The starting design is a nanobody (VHH) that sits with all three CDR loops against an RNase NYN domain-containing protein from Abyssibacter. All structures and changes in binding described here are computed, not measured.

Target sequence: MATGPAPVLLVDALNVAYWCGAPPTLRLPLGLAIGLLGQGSCVGLIFDASAGYQLPASEHTVFTQLLQSPTLALQVPSGHSADRELLTQAKAMKAAVISRDRFRQHRRKFRSIVGSPTRSLSGGVMGDQIHVPQLGLSCPLPADIEQAWAAWRALGAKLEQQGALDSRGADPA

Starting nanobody: QVQLVESGGGLVQAGGSLRLSCAASGSDFSRYTIGWYRQAPGKQRELVAAIYWIGLREYADSVKGRFTLSRDNAKNTVYLQMNSLKPEDTAVYYCNVVSDNDYWGQGTQVTVSS

Predicted complex (target, then binder):
Amino acid sequence: MATGPAPVLLVDALNVAYWCGAPPTLRLPLGLAIGLLGQGSCVGLIFDASAGYQLPASEHTVFTQLLQSPTLALQVPSGHSADRELLTQAKAMKAAVISRDRFRQHRRKFRSIVGSPTRSLSGGVMGDQIHVPQLGLSCPLPADIEQAWAAWRALGAKLEQQGALDSRGADPA
Amino acid sequence: QVQLVESGGGLVQAGGSLRLSCAASGSDFSRYTIGWYRQAPGKQRELVAAIYWIGLREYADSVKGRFTLSRDNAKNTVYLQMNSLKPEDTAVYYCNVVSDNDYWGQGTQVTVSS
């Protein structure tokens, strides 16, 4: 990848929410997004239609607020595949994806992403840290949803800056 | 379903300008990736410009510096400002919601005369 604008990362958010097992937690995709923004990346979160039902009840208010906030989180409509939406958006904006899913059923349509060590990234949690080794990322897993939300809100200026960034758009004539 | 309506096409002399609009009905447009495509007779449809839902913009090399995307969320509309138009910009222009389940407008004709 040429030097230039910040990398764009799209997060398979409900998949990441399960990185510590069931039940899933919104702390994980939020903590990851905070860490990615801290590295200077542009970040998008894509949630399955079912995410609101699978997340713990204690996290529902924050989830609703996240979806109503700036355009960094997208929930696919019921009956639509989050995997296909994630890969479609990543292909269109030349982004990498973060998920433990290998997306093997999508290999033919999304060959530039599926199986790519630079565009199909994975990670996990070790202790209280979220890791994405291919990005050199190690960032805190927030201790609870209120801490996750407070940290997310504190990044308001960065969220607004990301909303104004152009993909590869630093080359004006 | 989202319905997309393009407008703003027409006949213009080379060097002139047009502004295309893509309006969506019934949905919050700010959460969608919107692409403008064009298709000249006998040619394949090509991407002209895109505004991604996270706010990033992309332009085809042939239009960089001449075309500008903007989004007006209050009006649920994306605009393509086309300046310094050339005869080779003549095409039907389509807006599209870039998604697993694409939505396309009906198209608007742009004709640039020499």

Numbering is sequential along each chain and follows no antibody scheme. In CDR2, Trp53 lies against target residues Gly44, Ile46, Thr71 to Leu74 and Gln89, while the binder's Tyr52 and Ile54 cover target Met93. CDR1 hydrogen-bonds to the target's Gln89 and Leu67 backbone, and CDR3 meets a polar patch of His80, Arg84 and Glu85. This design is the first running best, and each variant is built on the running best of the moment.

G55Q/L56R changes two CDR2 residues that only graze the target, both at Asp166 and Leu56 also at Val8 and Cys42. Against the target, this form is predicted to perform worse than the running best. Arg56 hydrogen-bonds to the backbone of target Ala6 and rests on Val8, while Gln55 adds little. These contacts do not explain the decline.

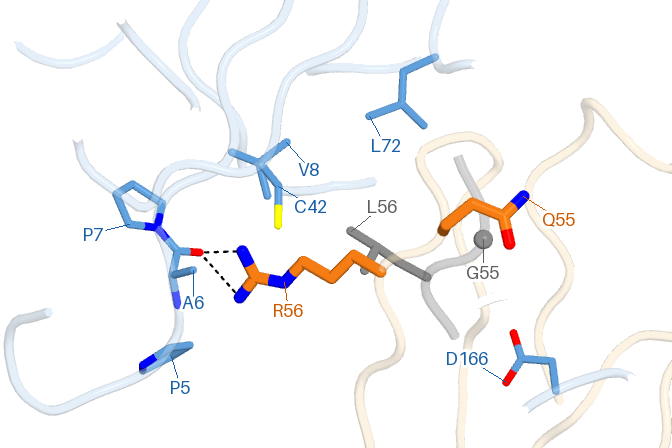
G55Q/L56R is shown with old side chains in gray, new ones in orange, and target residues including Ala6, Val8 and Asp166 in blue. Only one of the repeated predictions is pictured each time, with dashes for its possible hydrogen bonds; the text goes by what most predictions agree on, which may be fewer bonds.

T33D/W53V replaces two binder residues that hydrogen-bond to target Gln89, including the broadly packed Trp53. The pair greatly weakens predicted affinity, and no reliable bound arrangement emerges. Valine probably cannot fill the space of the indole ring, and aspartate may be costly to bury, but the two effects cannot be separated.

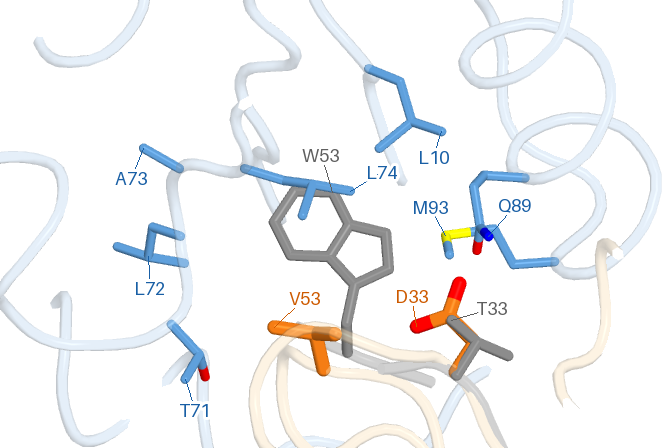
T33D/W53V is laid onto the earlier pose, near target Leu72, Leu74 and Gln89.

T33V/E58S removes the binder hydroxyl that bonds to target Gln89 and the carboxylate that pairs with target Lys94. If these swaps are made, the binder is expected to bind far worse. Its position on the target becomes uncertain. Valine keeps the shape of threonine, so the loss of one or both polar links is a plausible cause.

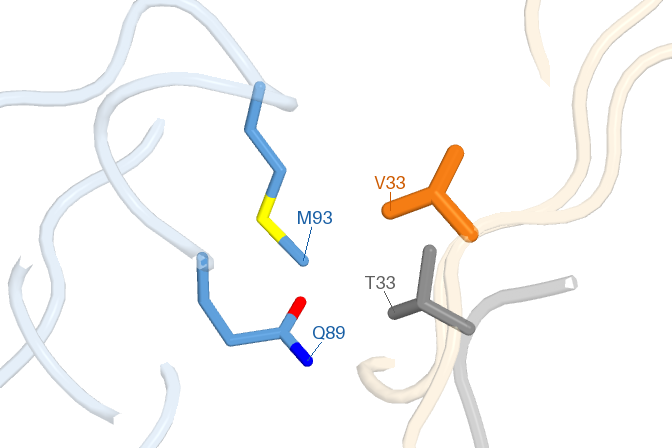
T33V is shown with target Gln89 and Met93.

R31K/N101R alters Arg31, which hydrogen-bonds to the backbone of target Leu67, and Asn101, which lies against and bonds to target His80. On this prediction, the swaps would make binding stronger, and the variant becomes the running best. Lys31 bonds to the target backbone at Leu67, Ser69 and Alaine-free neighbouring strand residue Ala73. Arg101 keeps the His80 contacts and reaches the backbone of target Gly79, despite the like charge of nearby Arg84. The added backbone bonds at either site may account for the gain.

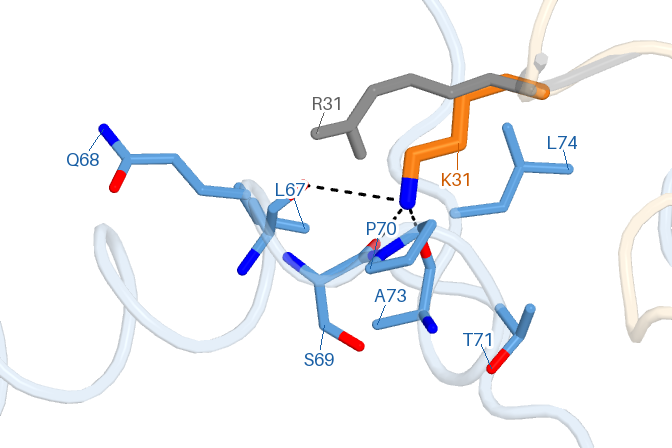
R31K is shown with target Leu67, Ser69, Pro70 and Ala73.

S99G/D100G acts on CDR3, where Ser99 hydrogen-bonds to target Glu85, and Asp100 forms a salt bridge with target Arg84 and a backbone bond to Glu85. This form performs far worse than the running best in the prediction, with no dependable placement. Adjacent glycines remove the side-chain contacts and probably loosen the loop.

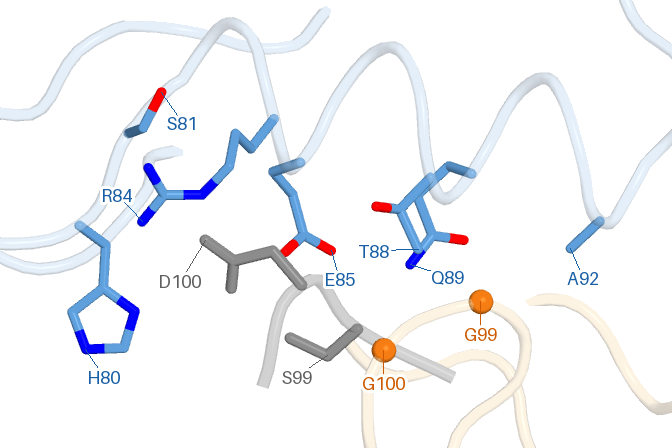
S99G/D100G is laid onto the earlier pose, beside target Arg84 and Glu85.

G55F/D100T replaces Gly55, which now brushes target Thr71 and Leu165, and Asp100, the partner of target Arg84. The swaps sharply weaken computed affinity. Phe55 settles against target Leu72, Leu159 and Glu160, but Thr100 hardly reaches the target. The Arg84 salt bridge disappears, as do the links from binder Glu58, Ser99 and Arg101 to target Lys94, Glu85 and Gly79. The new packing apparently cannot repay these polar losses.

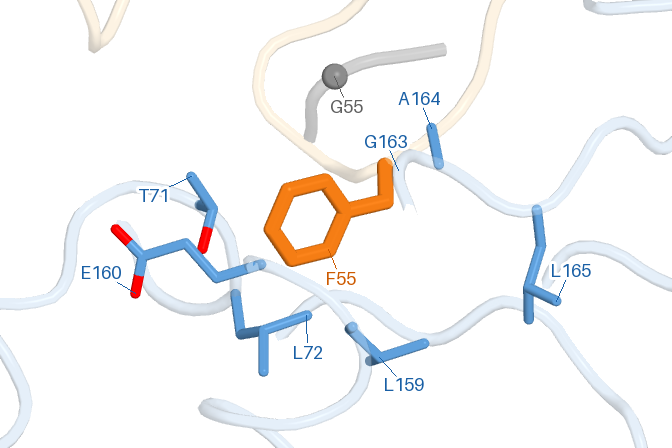
G55F is shown with target Leu72, Leu159 and Glu160.

I54L/R101Q changes Ile54, which rests on target Met93, and Arg101, which bonds to target Gly79 and His80. With these swaps, the binder is expected to bind far worse. Leu54 adds contact with target Val43 and Gly44, while Gln101 keeps only the packing against His80. Binder Tyr52, Trp53 and Glu58 also lose their polar links to the target, suggesting that the disturbance spreads beyond the swapped sites.

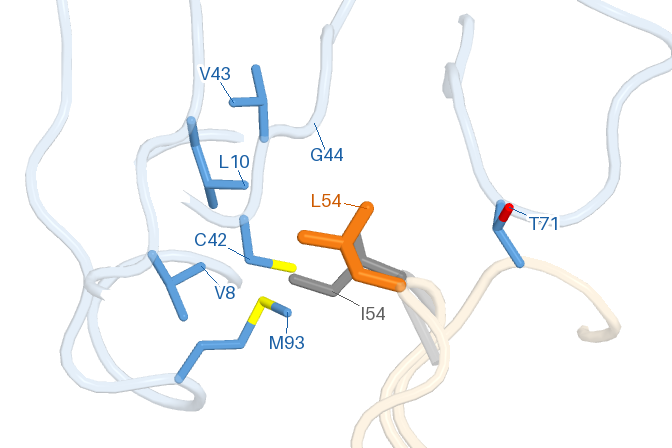
I54L is shown with target Val43, Gly44 and Met93.

S30T/I54Q alters Ser30, in light contact with target Pro70, and again the isoleucine on target Met93. On this prediction, the pair would make binding weaker. Thr30 remains peripheral, Gln54 only skims its surroundings, and the binder shifts, breaking the bond from Trp53 to target Gln89. A polar amide probably suits this largely nonpolar spot less well than isoleucine.

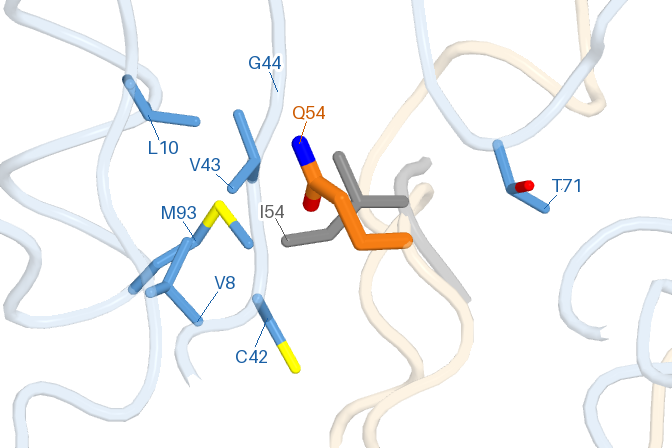
I54Q is shown with target Leu10, Val43 and Met93.

D28G/S99R replaces Asp28, which has no lasting target contact, and Ser99, which bonds to target Glu85. This form is predicted to outperform the running best and takes its place. Arg99 forms a salt bridge with Glu85, and binder Val98 and Asp100 gain contacts with target Thr88. However, Asp100 loses its salt bridge and Arg101 its hydrogen bonds. The new charge pair may help, but so may Gly28, which makes no steady contact yet could change how CDR1 bends.

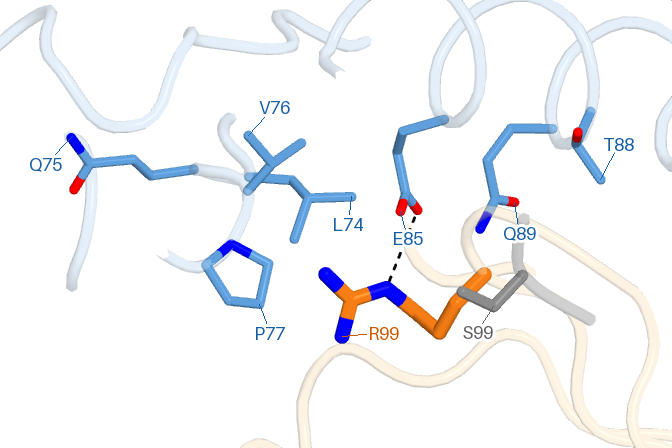
S99R is shown with target Glu85, Thr88 and Gln89.

T33K/I54V changes the binder's threonine at target Gln89 and its isoleucine at target Met93. The swaps greatly weaken predicted affinity. Val54 touches target Val43 and Met93, but Lys33 finds no stable partner. The binder moves, and its Val98 loses contact with target Thr88 and the backbone bond to Gln89. Lysine may be too long for this site, although the valine could also contribute.

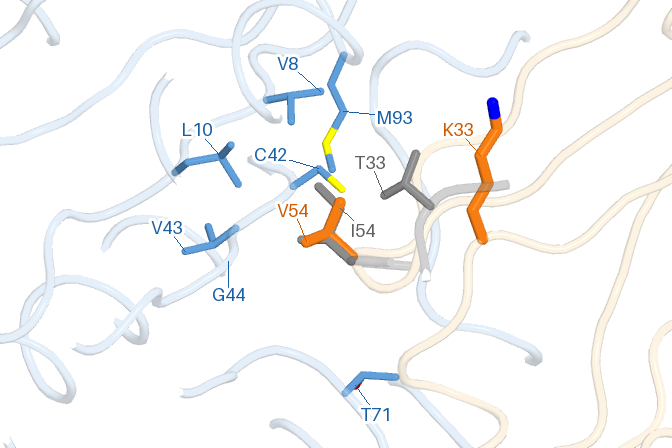
T33K/I54V is shown with target Val43, Gly44 and Met93.

R57T/R99S replaces Arg57, which grazes target Ser167, Arg168 and Gly169, and returns Arg99, paired with target Glu85, to serine. If these swaps are made, the binder is expected to bind better, and this variant becomes the running best. Thr57 has no steady contact, and Ser99 again bonds to Glu85. Binder Asp100 and Arg101 recover their links to target Arg84 and Gly79, and Leu56 meets target Val8. Removing a positive charge near Arg168 may help, as may the restored CDR3 network.

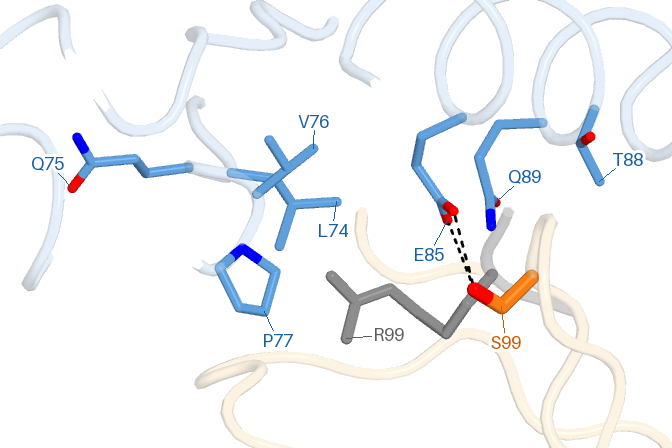
R99S is shown with target Pro77, Glu85 and Thr88.

G28T/W53F alters Gly28, now just touching target Pro77, and Trp53, which spans the target surface around Ile46 and Leu74 and bonds to Gln89. On this prediction, binding would be about the same, so the running best stays. Thr28 rests on Pro77, and binder Tyr32 engages target Glu85. Phe53 covers much of the same surface, plus target Leu10 and Met93, without the hydrogen bond. Aromatic packing may therefore matter more than that bond, although the CDR1 gains could mask a cost.

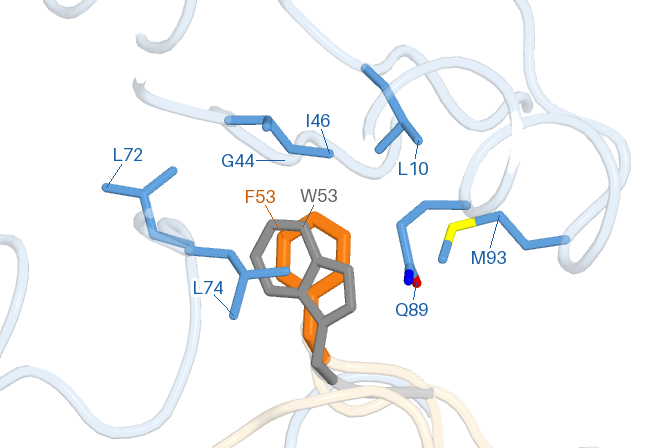
W53F is shown with target Ile46, Leu74, Gln89 and Met93.

I54D/G55D puts aspartates where the binder rests on target Met93 and brushes Thr71. This form is predicted to perform far worse than the running best, and it cannot be placed with confidence. Burying neighbouring negative charges against a mostly nonpolar surface is a likely penalty.

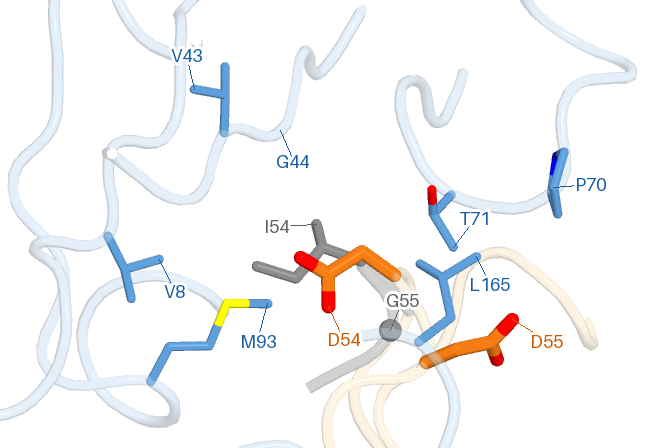
I54D/G55D is laid onto the earlier pose, near target Val43, Thr71 and Met93.

Y52V/W53Y changes the widely packed Trp53 together with Tyr52, which covers target Ala92 and Met93 and bonds to the Ala92 backbone. The pair severely weakens computed affinity and leaves no trustworthy pose. Valine lacks both the ring and the hydroxyl of Tyr52, and a hydroxyl at position 53 may fit poorly where phenylalanine appears tolerated. Either could be responsible.

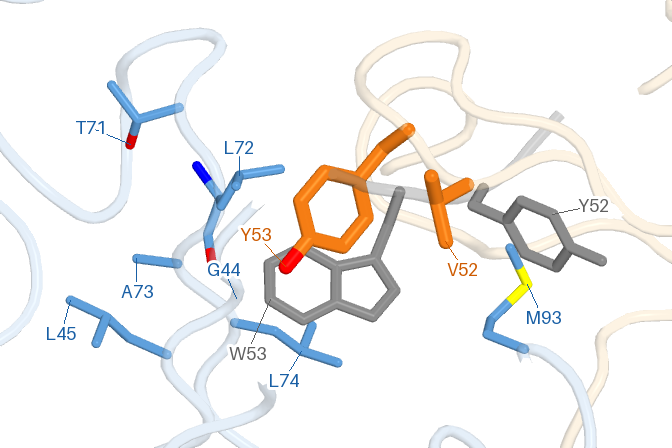
Y52V/W53Y is shown with target Gly44, Leu74 and Met93.

S99G/D100L removes the binder's hydroxyl at target Glu85 and its carboxylate at target Arg84. With these swaps, the binder is expected to bind far worse. No convincing bound arrangement is found. Leucine supplies bulk but no charge, which suggests that size alone does not satisfy this polar patch, although Gly99 may share the blame.

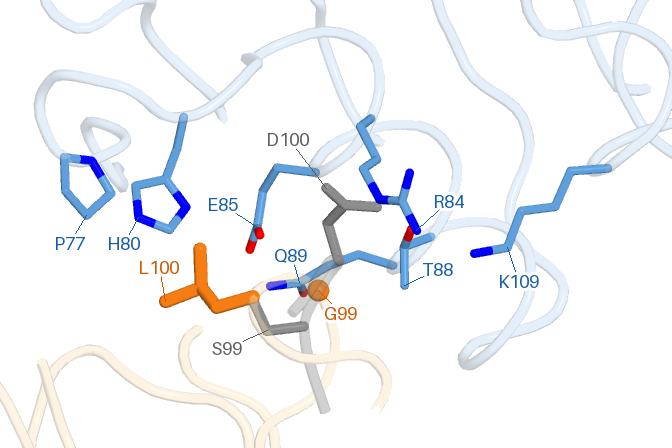
S99G/D100L is shown with target His80, Arg84 and Glu85.

The best design overall carries D28G/R31K/R57T/N101R. It is predicted to bind far better than the starting design, and its interface is modelled with confidence.

Final nanobody: QVQLVESGGGLVQAGGSLRLSCAASGSGFSKYTIGWYRQAPGKQRELVAAIYWIGLTEYADSVKGRFTLSRDNAKNTVYLQMNSLKPEDTAVYYCNVVSDRDYWGQGTQVTVSS

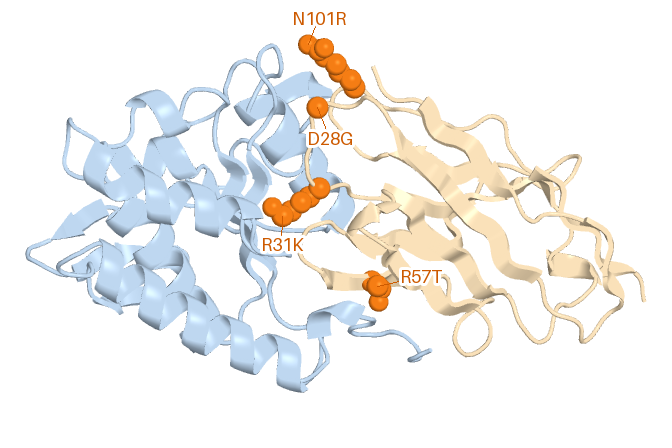
The whole final complex is shown with the target in pale blue, the binder in pale orange and the side chains that differ from the start as orange spheres.

The predictions favor a binder with a hydrophobic CDR2 core: Tyr52 over target Ala92 and Met93, tryptophan or possibly phenylalanine at 53 against target Ile46 and Leu74, and isoleucine at 54. Binder Phe29 and Leu56 extend the packing in the final model. Around this core, they favor Thr33 for target Gln89, an acid at 58 for target Lys94, a hydrogen-bond donor at 99 for target Glu85, and Asp100 beside target Arg84. Lys31 and Arg101, tested together, suit the target's backbone groups. Positions 28 and 57 make little contact and accept change.

The predictions disfavor variants that put small side chains in place of the aromatic pair, polar or charged residues at 54, or glycine at 99, as well as those that replace Thr33, Gly55 or Asp100. Even variants with leucine or valine at 54 fare poorly. Because every swap has a partner, these preferences are inferences, but the added packing in several variants suggests that new contacts seldom compensate for disrupting the polar links around the core.